# Designing a helical minibinder against a Nitrosomonas protein

The target is a PEP motif putative anchor domain protein from an unclassified Nitrosomonas, possibly just one domain of it.

Target sequence: MAAPMQWGNTGHWYEFISTPTSATDAFTFAQASTFDGMHGYLATITSADENWFVSNDIAGGSFAWLGGSDAGAPINQFTWRNGPETGQAFTYTSWWRDDPNNVGGEDYVFTNYQIGLWVDYTDSPFHRGEPIGYVIEYGDTPLPLVPEPETYAMLLAGLGLLSIAAHRRKVTEA

Starting binder, 75 residues: FLDRAEREFVRFFREKVGEKAARSVRVFFRRLRRVEEEEGEEAVREMLFEFIDNMSKQLGLDDAGKRELYRIAEE

Computed backbone of the complex, before any changes:
């Protein structure tokens, strides 16, 4: 497992998780992940350079879920589902052959069927016995501000009360 | 066949692209060995030919590089 890696100087960071994971779990786990003050999302791919970085440099040629889906939409009408591109139809694609095919039940996208090539697939952690992991992207998704002054004020108030009033001190609960 | 092809493909991509690409190629060859076991050598050769075409498109390999990879895949 590698720490997240920045794509050039874009401010976008990527991490491959190799654990066999279903697509819907991967969406959940990616959004629950945080890095450098950002929440994660399954990688969204908008250029050939990004696709190569994610597929080769990050995922190392392993099967990995991306953040696209056509669930709840007409068959094969994929959009990116989390992150800054949420709701955008695919503009860049790297489908293997004629994927997505017209066969239903394949609502999710993974890369590296061959290196850098995408297929649509069902919500399964395995393809023919080979694990499917996922790539988490972090970029332009700041976490909500934790009330830093609130947190620090309570801590400082507690420490200040303990320091100033020796015999009259009370431990201030946070 | 696959052991030799893997060594030559890995060398080619390491030199043309870099060590990370070489690692990805090794992952692909592990998959090919499973395909050979389940579907036979003809399926593997077809996947290799397709792989060469797809990598050439993605990486902009020149005709000389593409021909070298085909040579490896055929023999």
């Amino acid at each position: 497992m590698a720490a997240p890696m920045q794509w050039g100087n874009t401010g976008h960071w990527y991490e491959f998780i190799s654990t066999p994971t279903s697509a819907t779990d991967a969406f959940t786990f990616a959004q629950a992940s945080t890095f450098d003050g950002m929440h994660g999302y399954l990688a969204t791919i908008t250029s050939a350079d990004e696709n190569w970085f994610v597929s080769n440099d990050i995922a190392g040629g392993s099967f990995a879920w991306l953040g696209g889906s056509d669930a709840g939409a007409p068959i094969n009408q994929f959009t990116w589902r989390n992150g800054p591109e949420t709701g955008q139809a695919f503009t860049y694609t790297s489908w293997w052959r004629d994927d997505p095919n017209n066969v239903g039940g394949e609502d999710y996208v993974f890369t590296n069927y061959q290196i850098g090539l995408w297929v649509d697939y069902t919500d399964s952690p395995f393809h023919r016995g080979e694990p499917i992991g996922y790539v988490i992207e972090y970029g332009d998704t700041p976490l909500p501000l934790v009330p830093e002054p609130e947190t620090y004020a309570m801590l400082l108030a507690g420490l200040g009360l303990l320091s100033i009033a020796a015999h009259r001190r009370k431990v201030t609960e946070a | 066949f696959l052991d030799r092809a893997e060594r030559e493909f890995v060398r080619f991509f390491r030199e043309k692209v870099g060590e990370k690409a070489a690692r990805s190629v090794r992952v692909f060859f592990r998959r090919l060995r499973r395909v050979e076991e389940e579907e036979g050598e003809e399926a593997v050769r077809e996947m290799l030919f397709e792989f060469i075409d797809n990598m050439s498109k993605q990486l902009g390999l020149d005709d000389a590089g593409k021909r070298e990879l085909y040579r490896i895949a055929e023999e």

The binder faces the target with its second and third helices. On the target, the site comprises a helical stretch bearing Trp52 and Asn56, loops containing Gly60 to Phe63 and Asn112 to Leu117, the Trp96 and Arg97 pair, and the charged residues Arg128 and Glu130.

All structures and binding effects here are computational predictions, not experimental measurements. Each trial modifies the parent sequence, meaning the best design up to that point.

## Around target Trp52 and Ile115

Trial 1 puts glutamine in place of the binder's Met55, with little predicted effect on binding. Methionine packs against target Trp52 and Ile115, whereas glutamine hydrogen bonds to the Ile115 backbone and binder Gln58 picks up contact with Trp52. The polar interaction seems roughly to repay the lost packing. The parent sequence stays unchanged.

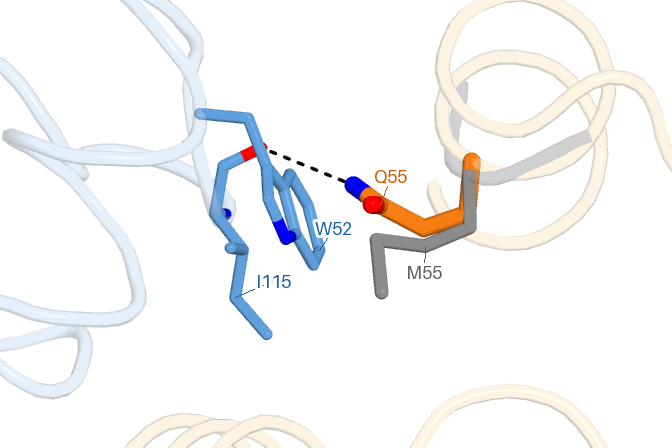
Glutamine in place of Met55 near target Trp52 and Ile115, with the old side chain gray, the new one orange and target residues blue. Throughout, dashed lines are the polar contacts of just the one model drawn; the text goes by what most predictions agree on, which may be fewer bonds.

Trial 2 introduces threonine in place of Ala21, lysine in place of Val27, and tyrosines in place of Asn54 and Lys66. Predicted binding falls sharply, and no reliable complex emerges. In the parent, Val27 rests against target Gly61, while Asn54 hydrogen bonds to target Gln114 and touches Leu117. Larger side chains could crowd either spot, but the four substitutions cannot be judged separately.

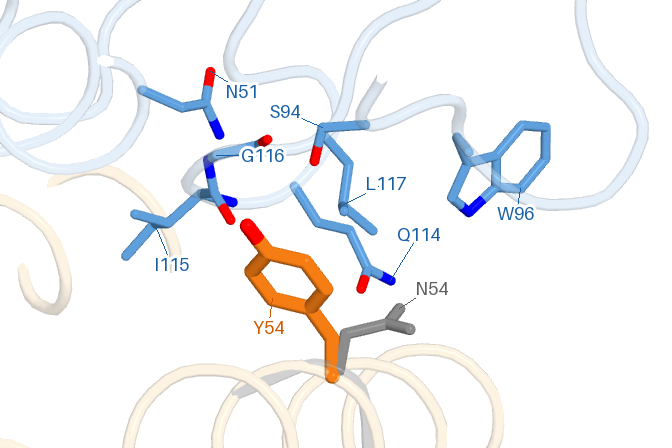
Tyrosine in place of Asn54, overlaid on the parent's pose near target Trp96, Gln114 and Leu117.

In trial 3, methionine in place of Ala21 is predicted to boost binding. Alanine only grazes target Trp52 and Asn56; methionine reaches far enough to pack against Trp52 and Ile115, and binder Gln58 also gains contact with Trp52. A flexible, nonpolar side chain probably fills space that alanine leaves empty. This variant becomes the parent sequence.

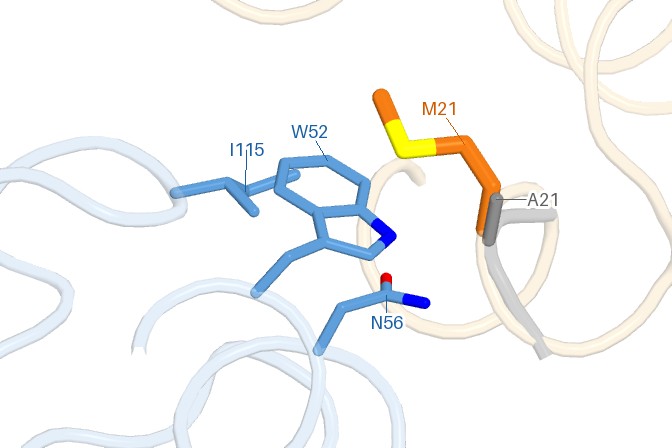
Methionine in place of Ala21, with target Trp52, Asn56 and Ile115.

Trial 4 pairs tyrosine in place of Met21 with histidine in place of Arg23, and is predicted to diminish binding. Tyrosine retains target Trp52 and Ile115 and adds Asn56, while histidine settles against target Gly60. Binder Val17 now touches Trp52, but Gln58 no longer does. Added contacts need not mean a better fit, and Met21 and Arg23 stay.

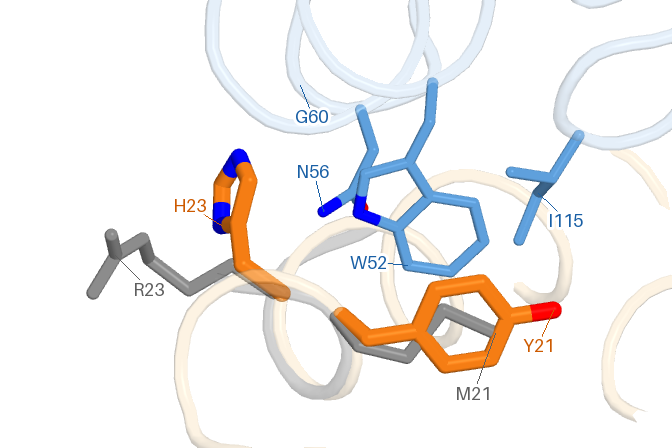
Tyrosine in place of Met21 and histidine in place of Arg23, with target Trp52, Asn56, Gly60 and Ile115.

Trial 5 combines tyrosine in place of Met21 with phenylalanine in place of Val25, and is predicted to diminish binding greatly. Phenylalanine packs against target Ile115, which valine hardly reaches, but both position 21 and binder Met55 lose their contact with Ile115. Two rings one helical turn apart may crowd this patch and displace existing packing.

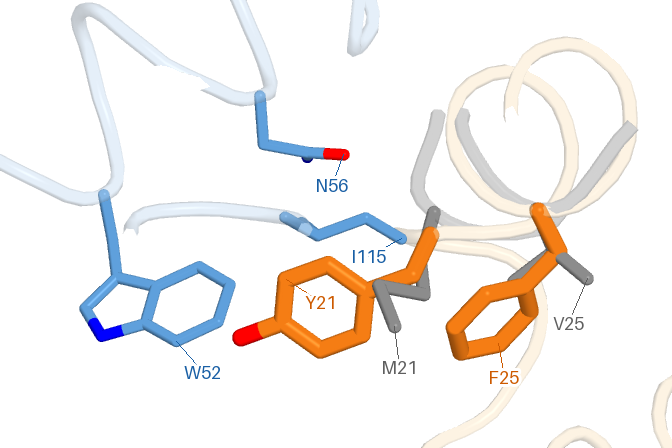
Tyrosine in place of Met21 and phenylalanine in place of Val25, with target Trp52, Asn56 and Ile115.

Trial 6 has lysine in place of Glu8, leucine in place of Met55, glutamate in place of Asp63 and arginine in place of Tyr70. Together they are predicted to diminish binding. Only position 55 makes steady contact, switching from target Ile115 to Trp52. Branched leucine may suit this space less well, although the other substitutions could affect the binder's fold.

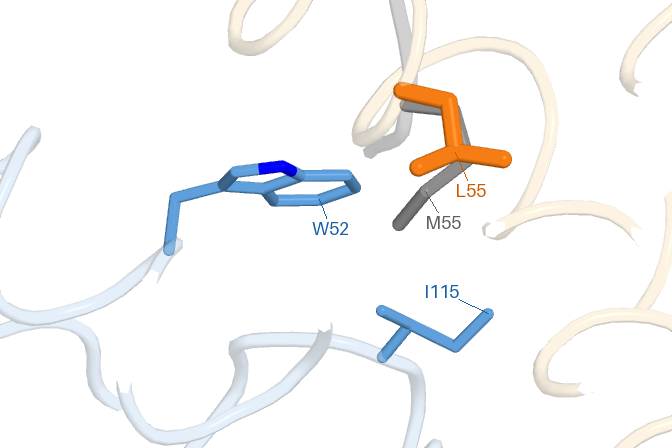
Leucine in place of Met55, with target Trp52 and Ile115.

With phenylalanine in place of Met21 and glutamine in place of Glu38, trial 7 is predicted to diminish binding. The ring contacts target Trp52, Asn56 and Ile115, but binder Ser24 loses its hydrogen bond to the target's Gly61 backbone. Uncharged glutamine also gives up the salt bridge to target Arg128. Either substitution could be responsible, and neither is kept.

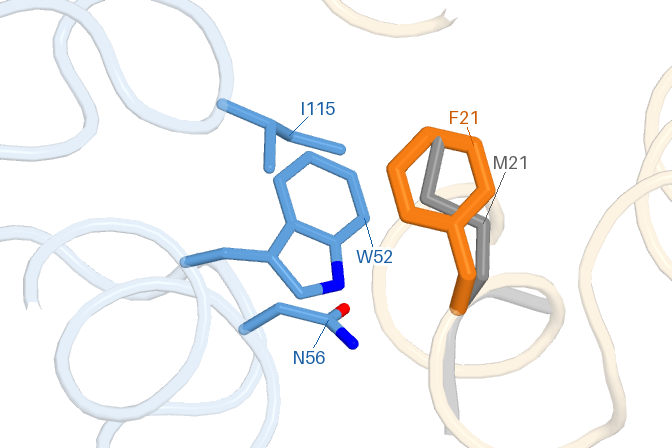
Phenylalanine in place of Met21, with target Trp52, Asn56 and Ile115.

## The target's arginines and the Ile115 patch

Trial 8 places isoleucine in place of Val25, glutamine in place of Glu39, aspartate in place of Glu50 and glutamine in place of Met55. The combination is predicted to diminish binding. Ile25 remains marginal, and Gln39 forfeits the salt bridge to target Arg128. The shorter Asp50 keeps its polar links to target Trp96 and Arg97 and adds one to Gln114, but no longer packs against the first two. Gln55 bonds to the target's Ile115 backbone, while binder Met47 loses its backbone hydrogen bond to Gln114. No single cause stands out.

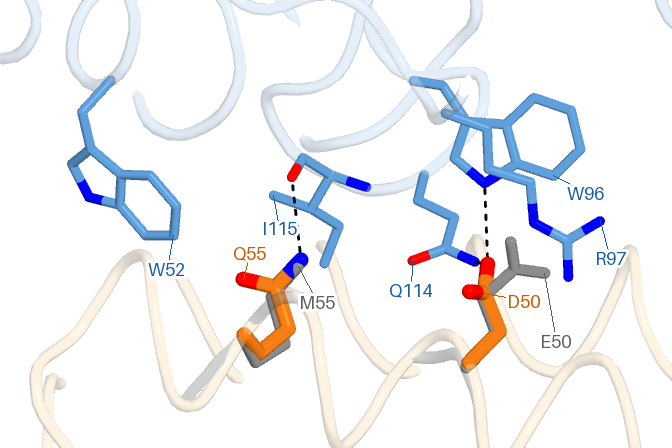
Aspartate in place of Glu50 and glutamine in place of Met55 near target Trp96, Arg97 and Ile115, with the old binder overlaid on the new pose.

Trial 9 uses methionine in place of Phe1, isoleucine in place of Val35, aspartate in place of Glu39 and glutamine in place of Met55. This set is predicted to boost binding. Positions 1 and 35 have no lasting target contact. Asp39 preserves the salt bridge to target Arg128, against which binder Glu38 now also packs. Gln55 bonds to the target's Ile115 backbone, and binder Phe51 gains a backbone hydrogen bond to Gln114, although Glu50 lets go of target Trp96. The gain belongs to the group, and all four substitutions enter the parent sequence.

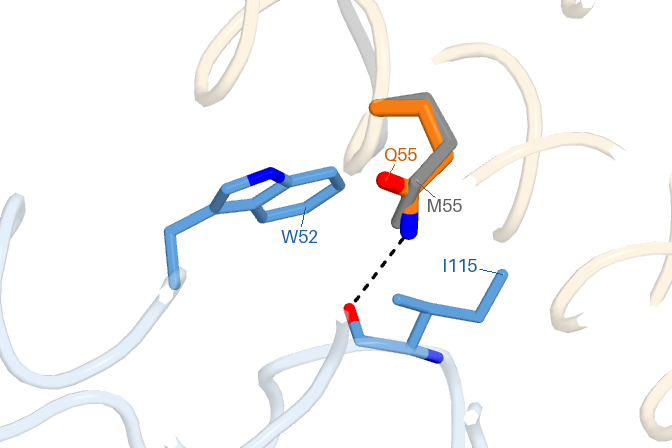
Glutamine in place of Met55, with target Trp52 and Ile115.

In trial 10, valine in place of Asp39 leaves predicted binding about the same. Valine cannot form the salt bridge and scarcely reaches target Arg128, while binder Glu50 regains target Trp96. The bridge from position 39 thus appears dispensable, perhaps because neighboring Glu38 also pairs with Arg128. The parent keeps Asp39.

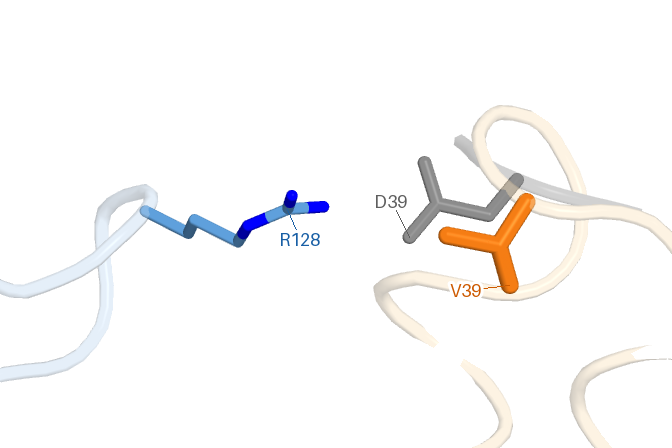
Valine in place of Asp39, with target Arg128.

Trial 11 tests tyrosine in place of Met21 alone, and it is predicted to diminish binding. The ring again touches target Asn56 as well as Trp52 and Ile115. Binder Glu50 regains target Trp96, but Phe51 loses its backbone bond to target Gln114. A rigid ring probably adapts to this surface less well than methionine, an interpretation consistent with trials 4, 5 and 7.

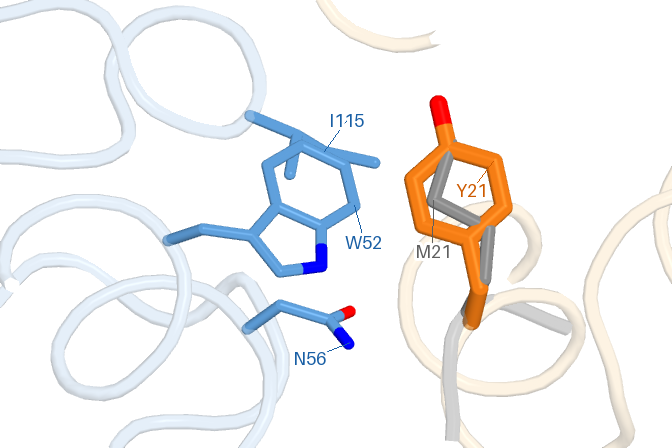
Tyrosine in place of Met21, with target Trp52, Asn56 and Ile115.

## Along the target's loops

Trial 12, with glutamate in place of Arg31 and leucine in place of Asn54, is predicted to diminish binding severely and yields no dependable pose. In the parent, Arg31 hydrogen bonds to the backbones of target Gly61, Asn112 and Tyr113, lies against Phe63 and forms a salt bridge with Glu130. Glutamate cannot donate those bonds and would face a like charge. Leucine, meanwhile, cannot reproduce the hydrogen bond from Asn54 to target Gln114.

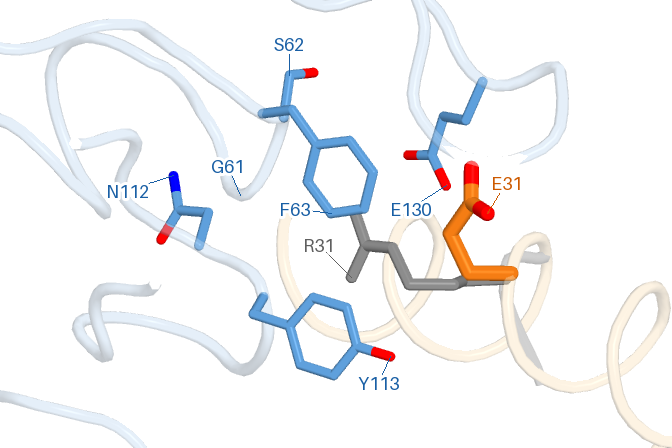
Glutamate in place of Arg31, overlaid on the parent's pose near target Gly61, Phe63, Asn112, Tyr113 and Glu130.

Asparagine in place of Val27 and tyrosine in place of Asn54 make up trial 13, which is predicted to diminish binding greatly. Asn27 trades packing on target Gly61 for a bond to the Gly60 backbone. Tyr54 still touches target Leu117 but bonds to Ser94 instead of Gln114. Binder Met47, Phe51 and Gln58 also lose hydrogen bonds to target Gln114 or Ile115, suggesting that the third helix sits less well against this loop.

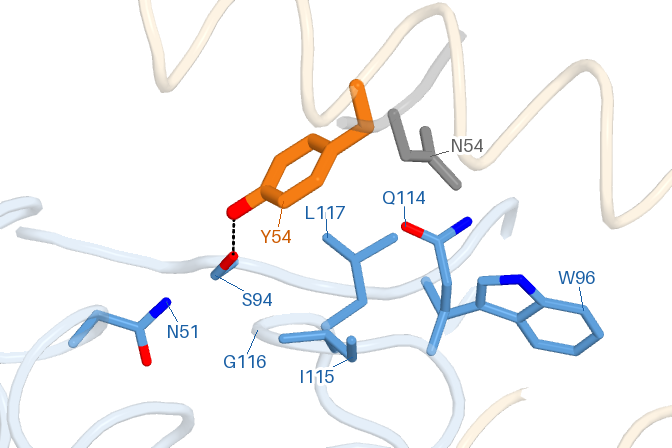
Tyrosine in place of Asn54, with target Ser94, Gln114, Ile115 and Leu117.

In trial 14, tryptophan in place of Glu50 causes a large predicted loss of binding by itself. It packs against target Trp96 and Arg97 but sacrifices the salt bridge to Arg97, and binder Arg31 loses its bond to the target's Tyr113 backbone. Lost charge pairing, excess bulk or both could explain the result.

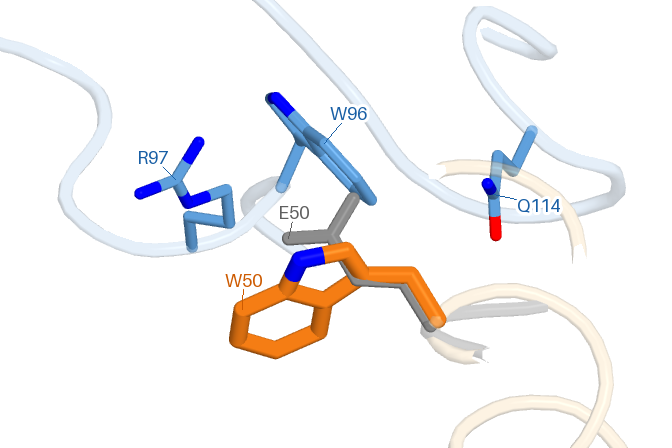
Tryptophan in place of Glu50, with target Trp96, Arg97 and Gln114.

Trial 15 introduces proline in place of Arg23, tryptophan in place of Ser24, and alanines in place of Val25 and Gln55. These are predicted to diminish binding drastically, leaving the complex uncertain. The parent's small Ser24 bonds to target Asn56 and the Gly60 and Gly61 backbones, a niche unlikely to admit tryptophan. Proline may also disrupt the helix, and Ala55 cannot make glutamine's bond to target Ile115.

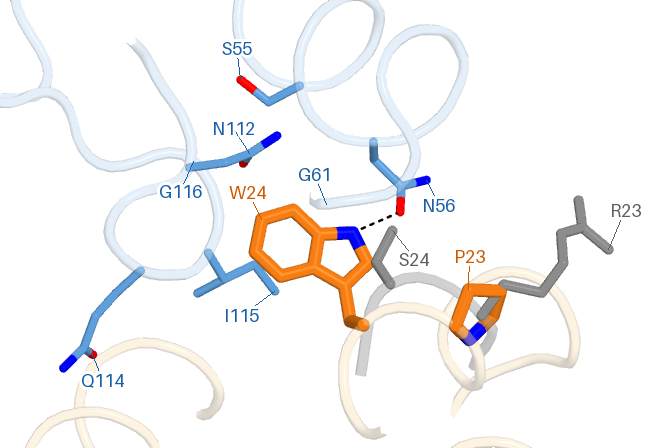
Tryptophan in place of Ser24 and proline in place of Arg23, with target Asn56, Gly61, Gln114 and Ile115.

For trial 16, glutamate in place of Arg31 joins phenylalanine in place of Asp39. Predicted binding drops steeply, with no trustworthy pose. Both residues lose the charge that pairs with their target partners, Glu130 and Arg128 respectively. Since position 39 tolerates valine and trial 12 shares the charge reversal, Glu31 is the likelier cause, though it is never tested alone.

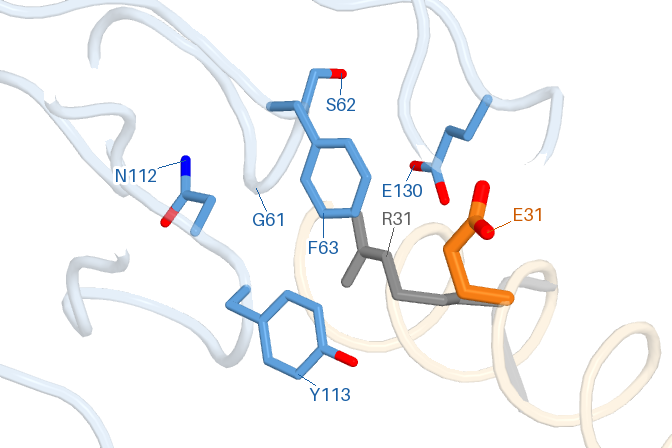
Glutamate in place of Arg31, overlaid on the parent's pose near target Gly61, Phe63 and Glu130.

## The binder's outer surface and helix faces

Trial 17 puts serines in place of Asp62 and Glu74, and is predicted to boost binding. Neither position makes steady contact before or after, so the contacts do not explain the gain. Removing negative charge might ease repulsion from this acidic target, but that is conjecture. Both serines join the parent sequence.

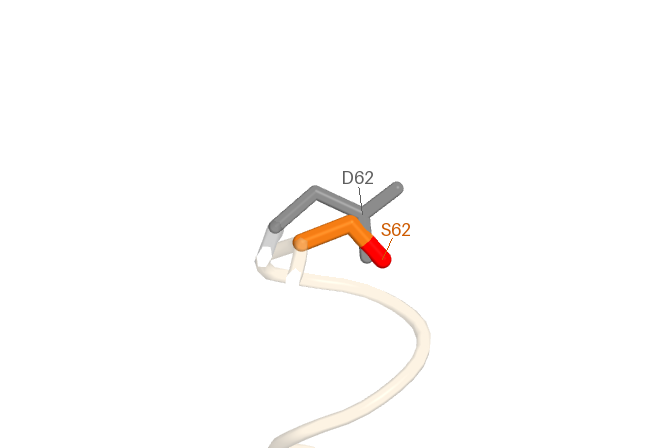
Serine in place of the binder's Asp62, with no target residue near enough to be drawn.

Trial 18 combines glutamine in place of Glu38 with isoleucine in place of Phe51, and is predicted to diminish binding greatly. Gln38 loses the salt bridge to target Arg128, while position 51 keeps target Gln114 but exchanges Ile115 for Trp96. The pose shifts: binder Ser24 and Arg31 lose bonds to the target's loops, and Phe9 and Phe13 meet target Gly160, Leu161 and Ile164 outside the original site. The smaller, branched isoleucine may seat the helix poorly, but its effect is not isolated.

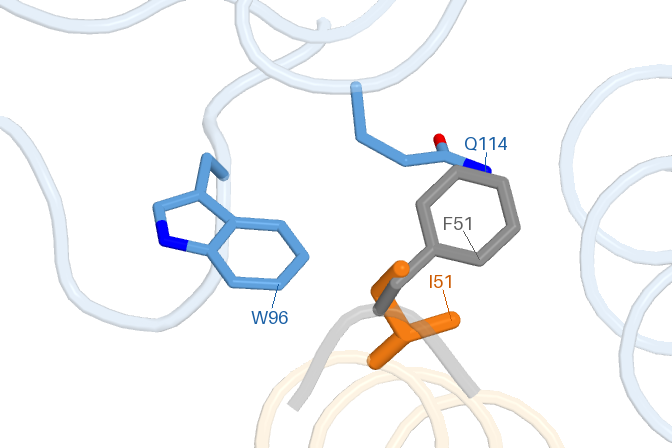
Isoleucine in place of Phe51 near target Trp96 and Gln114, with the old binder overlaid on the new pose.

## The interface as a whole

The best design comes from trial 17. It carries Met1, Met21, Ile35, Asp39, Gln55, Ser62 and Ser74, has a confidently modelled interface, and is predicted to bind far better than the starting binder.

Final sequence: MLDRAEREFVRFFREKVGEKMARSVRVFFRRLRRIEEEDGEEAVREMLFEFIDNQSKQLGLSDAGKRELYRIASE

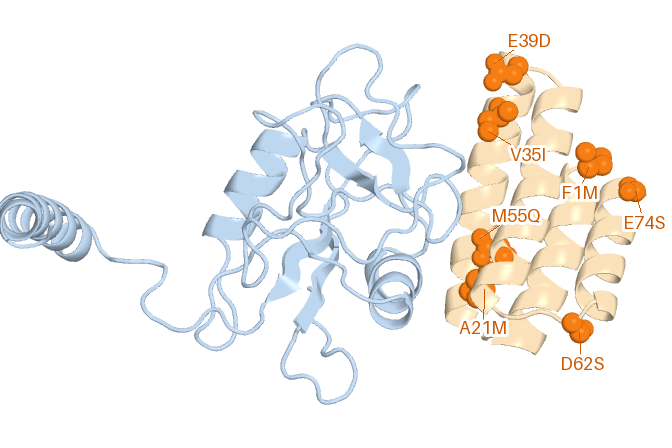
The final complex, with the target pale blue, the binder pale orange and side chains that differ from the start as orange spheres.

The predictions favor flexible, nonpolar packing against target Trp52 and Ile115, with methionine at binder position 21 preferred to alanine or tyrosine. Nearby, glutamine at 55 can replace packing with a backbone hydrogen bond.

Along the target's loops, they favor retaining a small polar Ser24, a compact Val27, an aromatic Phe51, a hydrogen-bonding Asn54, and a long, positive Arg31 facing target Glu130. The evidence for these comes from combined substitutions, so it is less certain. Acidic side chains suit the target's arginines: binder Glu50 pairs with Arg97 and Glu38 with Arg128, while the charge at 39 appears optional.

The predictions argue against bulky rings at binder positions 21 and 50 and, more tentatively, at 24, 25 and 54. They also discourage proline within the second helix, reversing the charge at 31 and removing it at 38. New contacts appear to help most when they leave the hydrogen bonds to the target's loops intact.